# Substitutions in a minibinder against a cyclic nucleotide-binding domain-containing protein

The target is a cyclic nucleotide-binding domain-containing protein from Betaproteobacteria.

Target sequence: MSGFVKVQFKAGERLFSAGDPADRLYVIEEGSVQLLDGKTGQPFATLVQGESFGEQAVLAHGVRGATAVAQGEVRCIEITGTGLRQLLASQPPIVNSLFEALQLQLHMHNVLRQRA

Starting binder sequence: MTAEEIKEKAREILENDGDREALYSLLLELAEKVYEESQYSSDYDEDTRLLITVIYKKVDNLVKRYNNNERAY

The predicted pose of the binder on its target:
Amino acid sequence: MSGFVKVQFKAGERLFSAGDPADRLYVIEEGSVQLLDGKTGQPFATLVQGESFGEQAVLAHGVRGATAVAQGEVRCIEITGTGLRQLLASQPPIVNSLFEALQLQLHMHNVLRQRA
Amino acid sequence: MTAEEIKEKAREILENDGDREALYSLLLELAEKVYEESQYSSDYDEDTRLLITVIYKKVDNLVKRYNNNERAY
């Protein structure tokens, strides 16, 4: 989709900080991104090529729960919330069902892990 | 198993709160099948293939995080 924008970040650069309004998500094309917990500041994930982040807060119309930091030079595809919703609306049902199932299970996974 | 059968099974398992391991396994199976189809089929455009790849990578990560009792994102 021509609406997807390629962006680049330098080592140590923040793609977003915890508490920021969530209006877009990222897909990593090259490099890696570290996610830091918004409350503790502790790293909890390192994401690499092909992985995405930031979509849950965008779909929930919320704020970032984590800070995203480039660990070296990082190139991403940036997708706005509007762009993601438009893409999902045009998908075959099986793709939409997979995406919905993934979002539900990600949410449940993190909620249940915190309660344990 | 057809794509429609896989979708129906996923719906049944998602409605069953008590079987998380089966949900993780089924989600991975579905994502792998759709991903494989996207490699051969001309029915998907490039944006759809990107979305399918994102889904597959997220599912793979989720399963790994579940197995390690780690936060998923």

All structures and outcomes here are computed predictions, not experimental measurements.

## Round 1: Ala3Pro + Glu15Asp

Ala3Pro + Glu15Asp is predicted to make the binder bind better, and the result becomes the parent for further substitutions. In the binder's first helix, Ala3 only grazes target Ile94, whereas Pro3 rests against Pro93 and Ile94 and hydrogen-bonds through its backbone to Ser97. Binder position 15 has no lasting contact either way. Proline's compact nonpolar ring is the likelier cause, although neither change is tested alone.

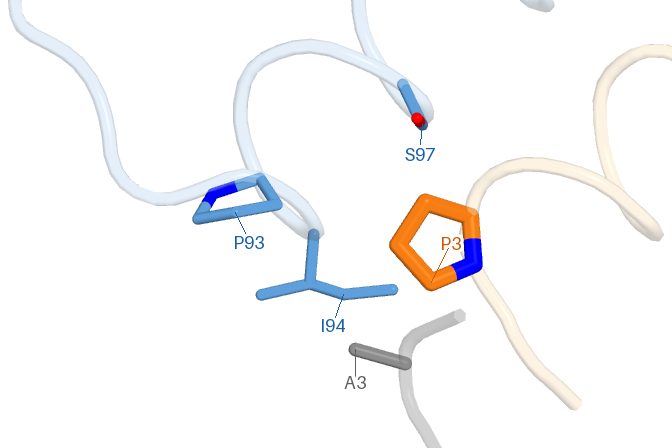
Ala3Pro beside target Pro93, Ile94 and Ser97, with the old binder overlaid on the new pose, the old side chain gray, the new one orange and target residues blue. Each close-up shows one of several predicted models, with close polar atoms joined by dashes; the description keeps to bonds found in a majority of the models.

## Round 2: Ile6Tyr + Leu62Met

With Ile6Tyr + Leu62Met, predicted binding deteriorates relative to the parent, which is kept. Binder Ile6 lightly touches target Ile94, Ser97, Leu98 and Ala101, while Leu62, in the third helix, lies against target Gln105, Leu106 and His109. The variant cannot be placed reliably on the target, so contacts cannot explain the loss.

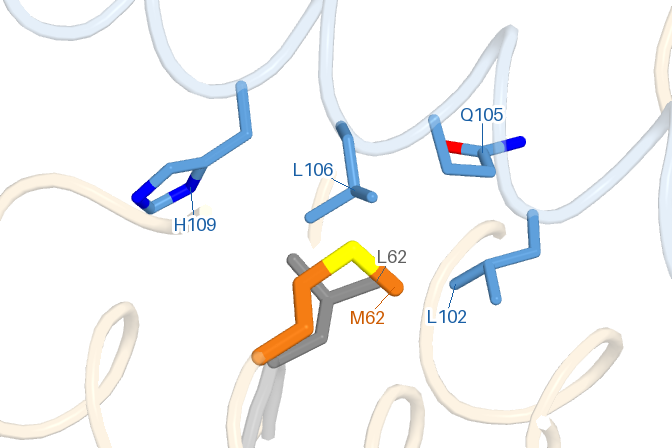
Leu62Met among target Leu102, Gln105, Leu106 and His109.

## Round 3: Val59Ala

Should Val59Ala be made, recognition of the target is expected to improve, so it is carried forward. Both side chains meet target Leu102 from the binder's third helix, and binder Leu27 now reaches that leucine too. Alanine may let the helices settle more closely around it, and it generally suits a helix better than valine does.

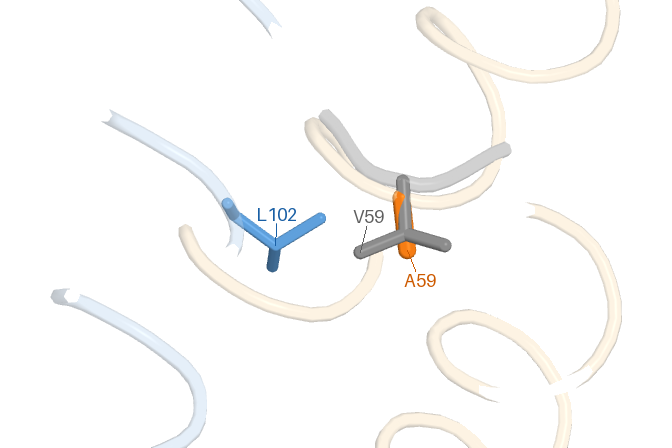
Val59Ala next to target Leu102.

## Round 4: Leu23Phe + Leu30Ala

Leu23Phe + Leu30Ala makes the binder bind better in the prediction, and both join the parent. In the second helix, Phe23 keeps leucine's contact with target Gln105, while Ala30 only brushes target Leu98, which Leu30 pressed against. Binder Ile6 gains contact with Leu98 as Val34 loses it, and binder Tyr24 gains a hydrogen bond to Gln105. The benefit may come from this repacking, but cannot be assigned to either substitution.

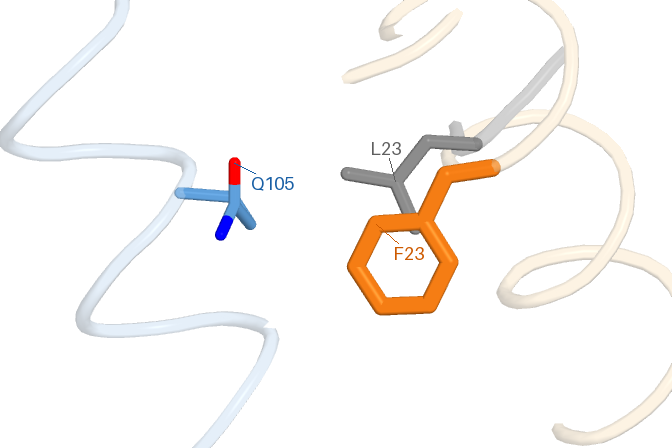
Leu23Phe next to target Gln105.

## Round 5: Thr2Phe + Asn69Glu

For Thr2Phe + Asn69Glu, modelled binding falls below the parent's, and the pair is dropped. Both are binder loop positions. Phe2 loses threonine's faint contact with target Ile94, and Glu69, like asparagine, only skims target Arg113, forming no salt bridge. The first helix gains contacts elsewhere, so the decline has no clear structural explanation.

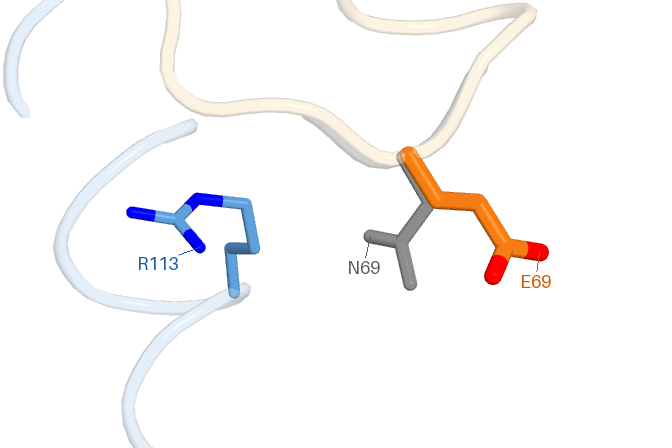
Asn69Glu near target Arg113.

## Round 6: Lys58Leu

If Lys58Leu is made, recognition is predicted to deteriorate, so lysine stays. From the binder's third helix, Lys58 forms a salt bridge with target Glu55 and a hydrogen bond to the backbone of Ser52. Leucine touches Glu55 and Leu102 but can make neither polar interaction, probably leaving the target's carboxylate poorly compensated.

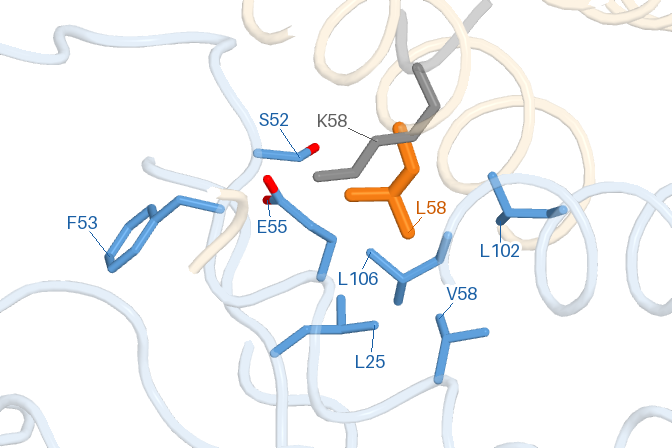
Lys58Leu with nearby target residues, including Ser52, Glu55, Leu102 and Leu106.

## Round 7: Leu27Tyr + Ala59Gly

Leu27Tyr + Ala59Gly is predicted to make the binder bind far worse, and neither is kept. Tyr27, in the second helix, retains leucine's contacts with target Ala101 and Leu102 and adds a hydrogen bond to the Leu98 backbone. However, Gly59 hardly reaches Leu102, and binder Ile55 loses target Val95 and Leu102. Tyrosine may wedge the surfaces apart, while glycine may remove a useful methyl group and loosen the helix.

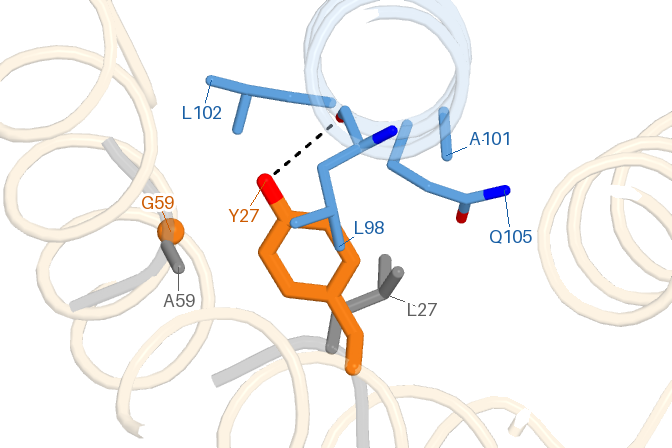
Leu27Tyr + Ala59Gly with target Leu98, Ala101, Leu102 and Gln105.

## Round 8: Leu27Arg + Glu70Leu

With Leu27Arg + Glu70Leu, computed binding deteriorates sharply, and the parent stands. Arg27 keeps target Ala101 but trades Leu102 for Gln105, and binder Tyr24 loses its hydrogen bond to that glutamine. Loop position 70 still bonds to target His109 through its backbone. A charge in the nonpolar patch is the more plausible problem, though the pair does not isolate it.

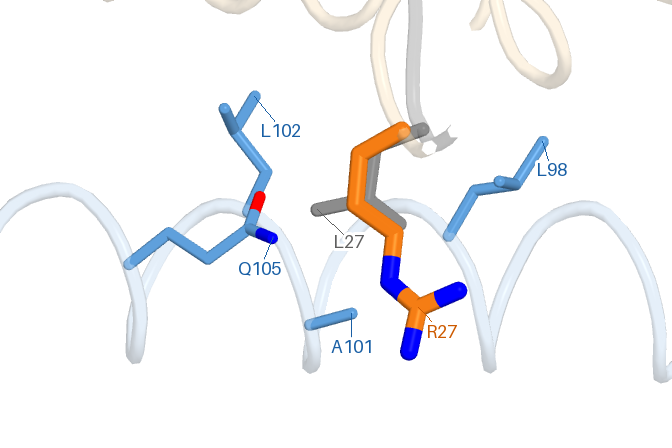
Leu27Arg facing target Leu98, Ala101, Leu102 and Gln105.

## Round 9: Pro3Arg + Arg20Lys

Should Pro3Arg + Arg20Lys be made, recognition is expected to deteriorate greatly, so both are discarded. Arg3 hydrogen-bonds to target Ser97 but gives up proline's fit against Pro93 and Ile94. In the second helix, the shorter Lys20 scarcely reaches target Leu112, on which arginine rested. Lost packing at either site could account for the result.

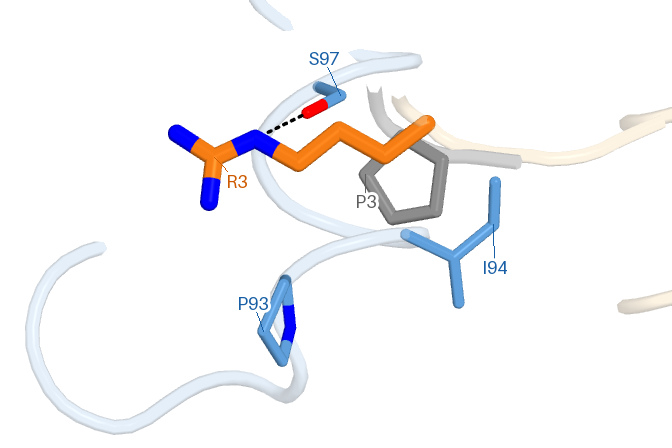
Pro3Arg beside target Pro93, Ile94 and Ser97.

## Round 10: Lys7Asn + Ala30Pro

Lys7Asn + Ala30Pro makes the modelled binder bind far worse, and the parent is unchanged. Position 7 remains at the margin, near target Ser97. Pro30 contacts target Leu98 more fully than alanine does, but binder Ile6 loses Leu98, Ile55 loses Val95, and Tyr24 loses its bond to Gln105. Unlike Pro3 at a helix's start, Pro30 sits within one and may distort it.

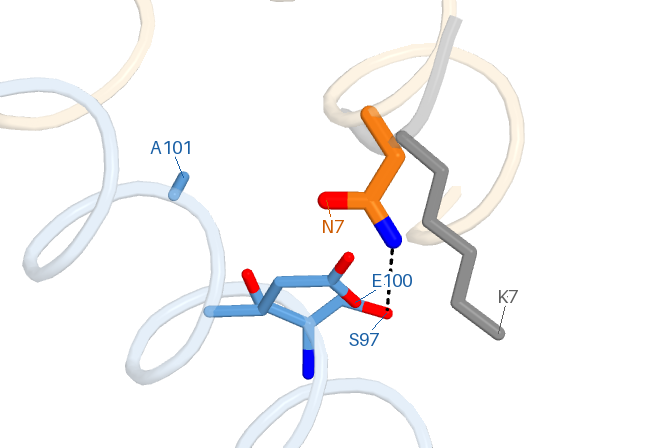
Lys7Asn near target Ser97, Glu100 and Ala101.

## Round 11: Leu51Phe + Ala72His

For Leu51Phe + Ala72His, predicted binding drops far below the parent's, and the pair is rejected. Leu51, in the third helix, nestles among target Leu87, Leu88, Gln91, Val95 and Phe99. Phenylalanine keeps these and adds Leu84. In the binder's tail, His72 loses alanine's backbone hydrogen bond to target Asn110. An overfilled pocket, a displaced tail or both may be responsible.

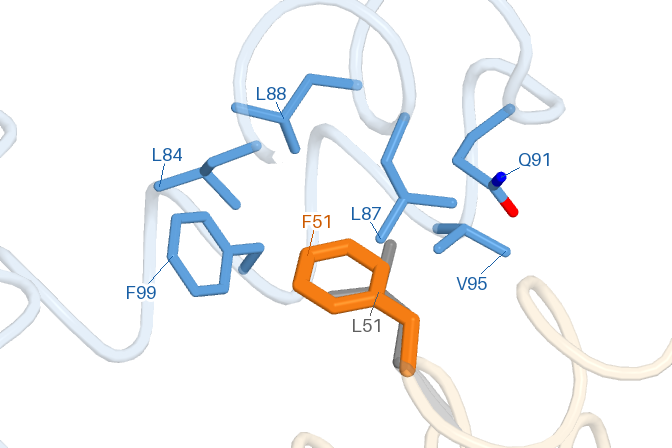
Leu51Phe among target Leu84, Leu87, Leu88, Gln91, Val95 and Phe99.

## Round 12: Ala72Arg

If Ala72Arg is made, recognition is predicted to deteriorate, so alanine remains. Like histidine, arginine loses the backbone bond to target Asn110 and finds no stable partner. Binder Leu27 also loses target Leu102, and binder Arg65 its bond to Phe44. A large side chain at position 72 seems to keep the tail from seating.

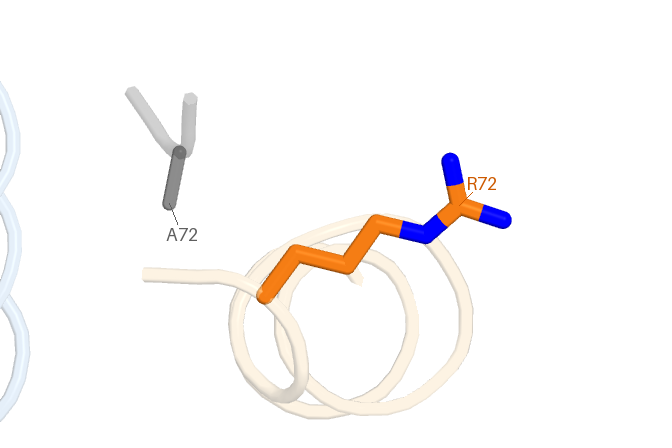
Ala72Arg, with the old binder overlaid on the new pose and no target residue close enough to draw.

## Round 13: Asp47Gly + Arg65Ser

Asp47Gly + Arg65Ser is predicted to make the binder bind better, and both third-helix substitutions enter the parent. Gly47 gives up aspartate's contact with target Phe4 and only grazes Met1 and Leu87. Ser65 loses arginine's hydrogen bond to the target Phe44 backbone and instead lies against His109, which binder Tyr66 releases. These contacts do not readily explain the gain, but they suggest that the bond to Phe44 is dispensable.

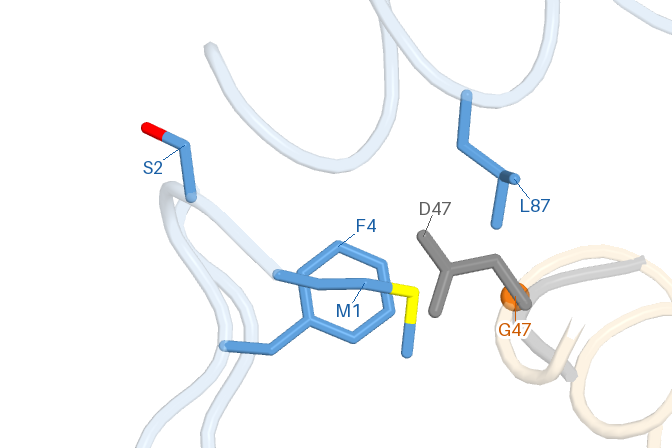
Asp47Gly near target Met1, Ser2, Phe4 and Leu87.

## Round 14: Leu50Val

With Leu50Val, computed binding stays about level with the parent's, and leucine is retained. From the third helix, valine still meets target Val27 and Ile77 but no longer reaches Phe4. This nonpolar patch apparently tolerates a shorter side chain.

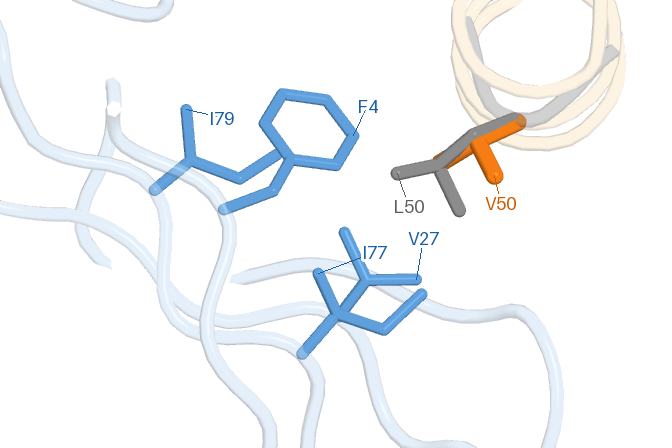
Leu50Val with target Phe4, Val27, Ile77 and Ile79.

## Round 15: Leu27Ile + Arg71Gln

Should Leu27Ile + Arg71Gln be made, recognition is expected to deteriorate, so neither is adopted. Ile27 preserves the contact with target Leu102. In the binder's tail, Gln71 stays against target Phe44 but loses arginine's salt bridge with Asp37. The missing charge pair is the likelier cause, although isoleucine's different branching may contribute.

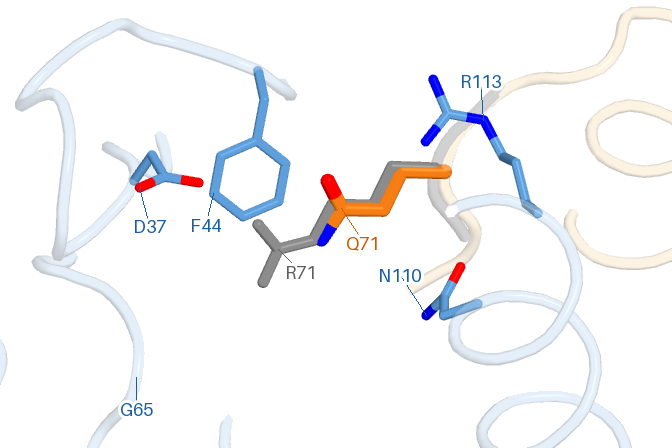
Arg71Gln with target Asp37, Phe44, Gly65, Asn110 and Arg113.

## Round 16: Glu46Leu

Glu46Leu leaves the binder's predicted binding about the same and is not carried forward. In the third helix, Glu46 only brushes target Met1, and leucine makes no sustained contact. The position probably lies too far outside the interface to matter much.

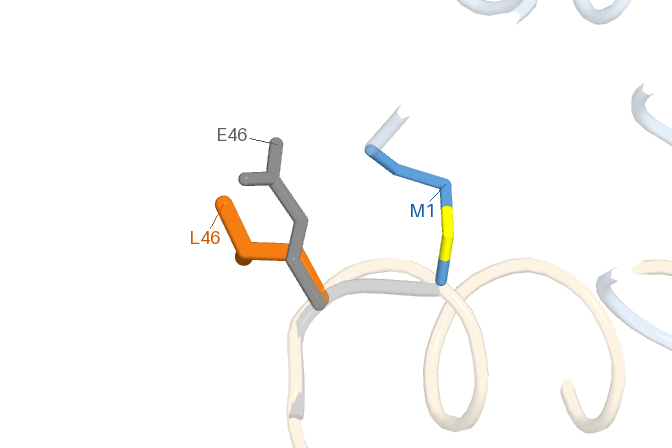
Glu46Leu near target Met1.

## The final design

The best design is the one from round 13, which is predicted to bind far better than the start and has a confidently modelled interface. It carries Ala3Pro + Glu15Asp + Leu23Phe + Leu30Ala + Asp47Gly + Val59Ala + Arg65Ser.

Final binder sequence: MTPEEIKEKAREILDNDGDREAFYSLLLEAAEKVYEESQYSSDYDEGTRLLITVIYKKADNLVKSYNNNERAY

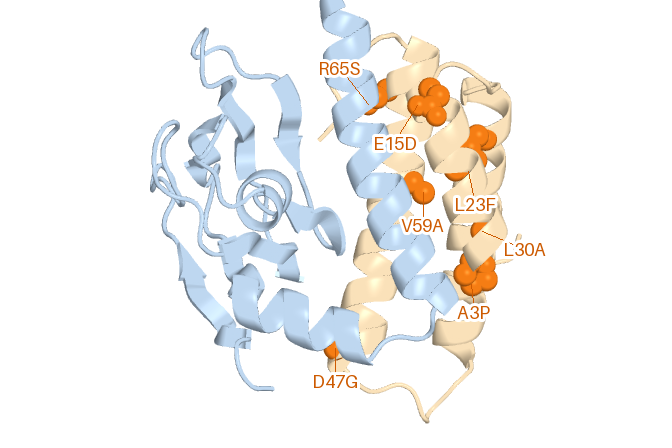
The final complex, with the target pale blue, the binder pale orange and side chains that differ from the start as orange spheres.

## What this target wants from a binder

The predictions favor a closely fitted aliphatic core. Binder Leu51 occupies the pocket around target Leu87, Leu88 and Phe99, while Leu27, Ile55 and the small Ala59 surround target Leu102. Leucine or valine serves at position 50. The preferred designs also place Pro3 against target Pro93 and Ile94, Ala30 by Leu98, and the aromatic Phe23 and Tyr24 against Gln105.

Around this core, the predictions favor positive charges with definite partners: binder Lys58 for target Glu55 and, probably, Arg71 for Asp37. Alanine at binder position 72 preserves the tail's backbone bond to target Asn110.

The clearest changes to avoid are a nonpolar replacement for Lys58 and a bulky one for Ala72. Paired substitutions also argue, less directly, against tyrosine or arginine at binder position 27, phenylalanine at 51, arginine at 3, proline at 30 and glycine at 59.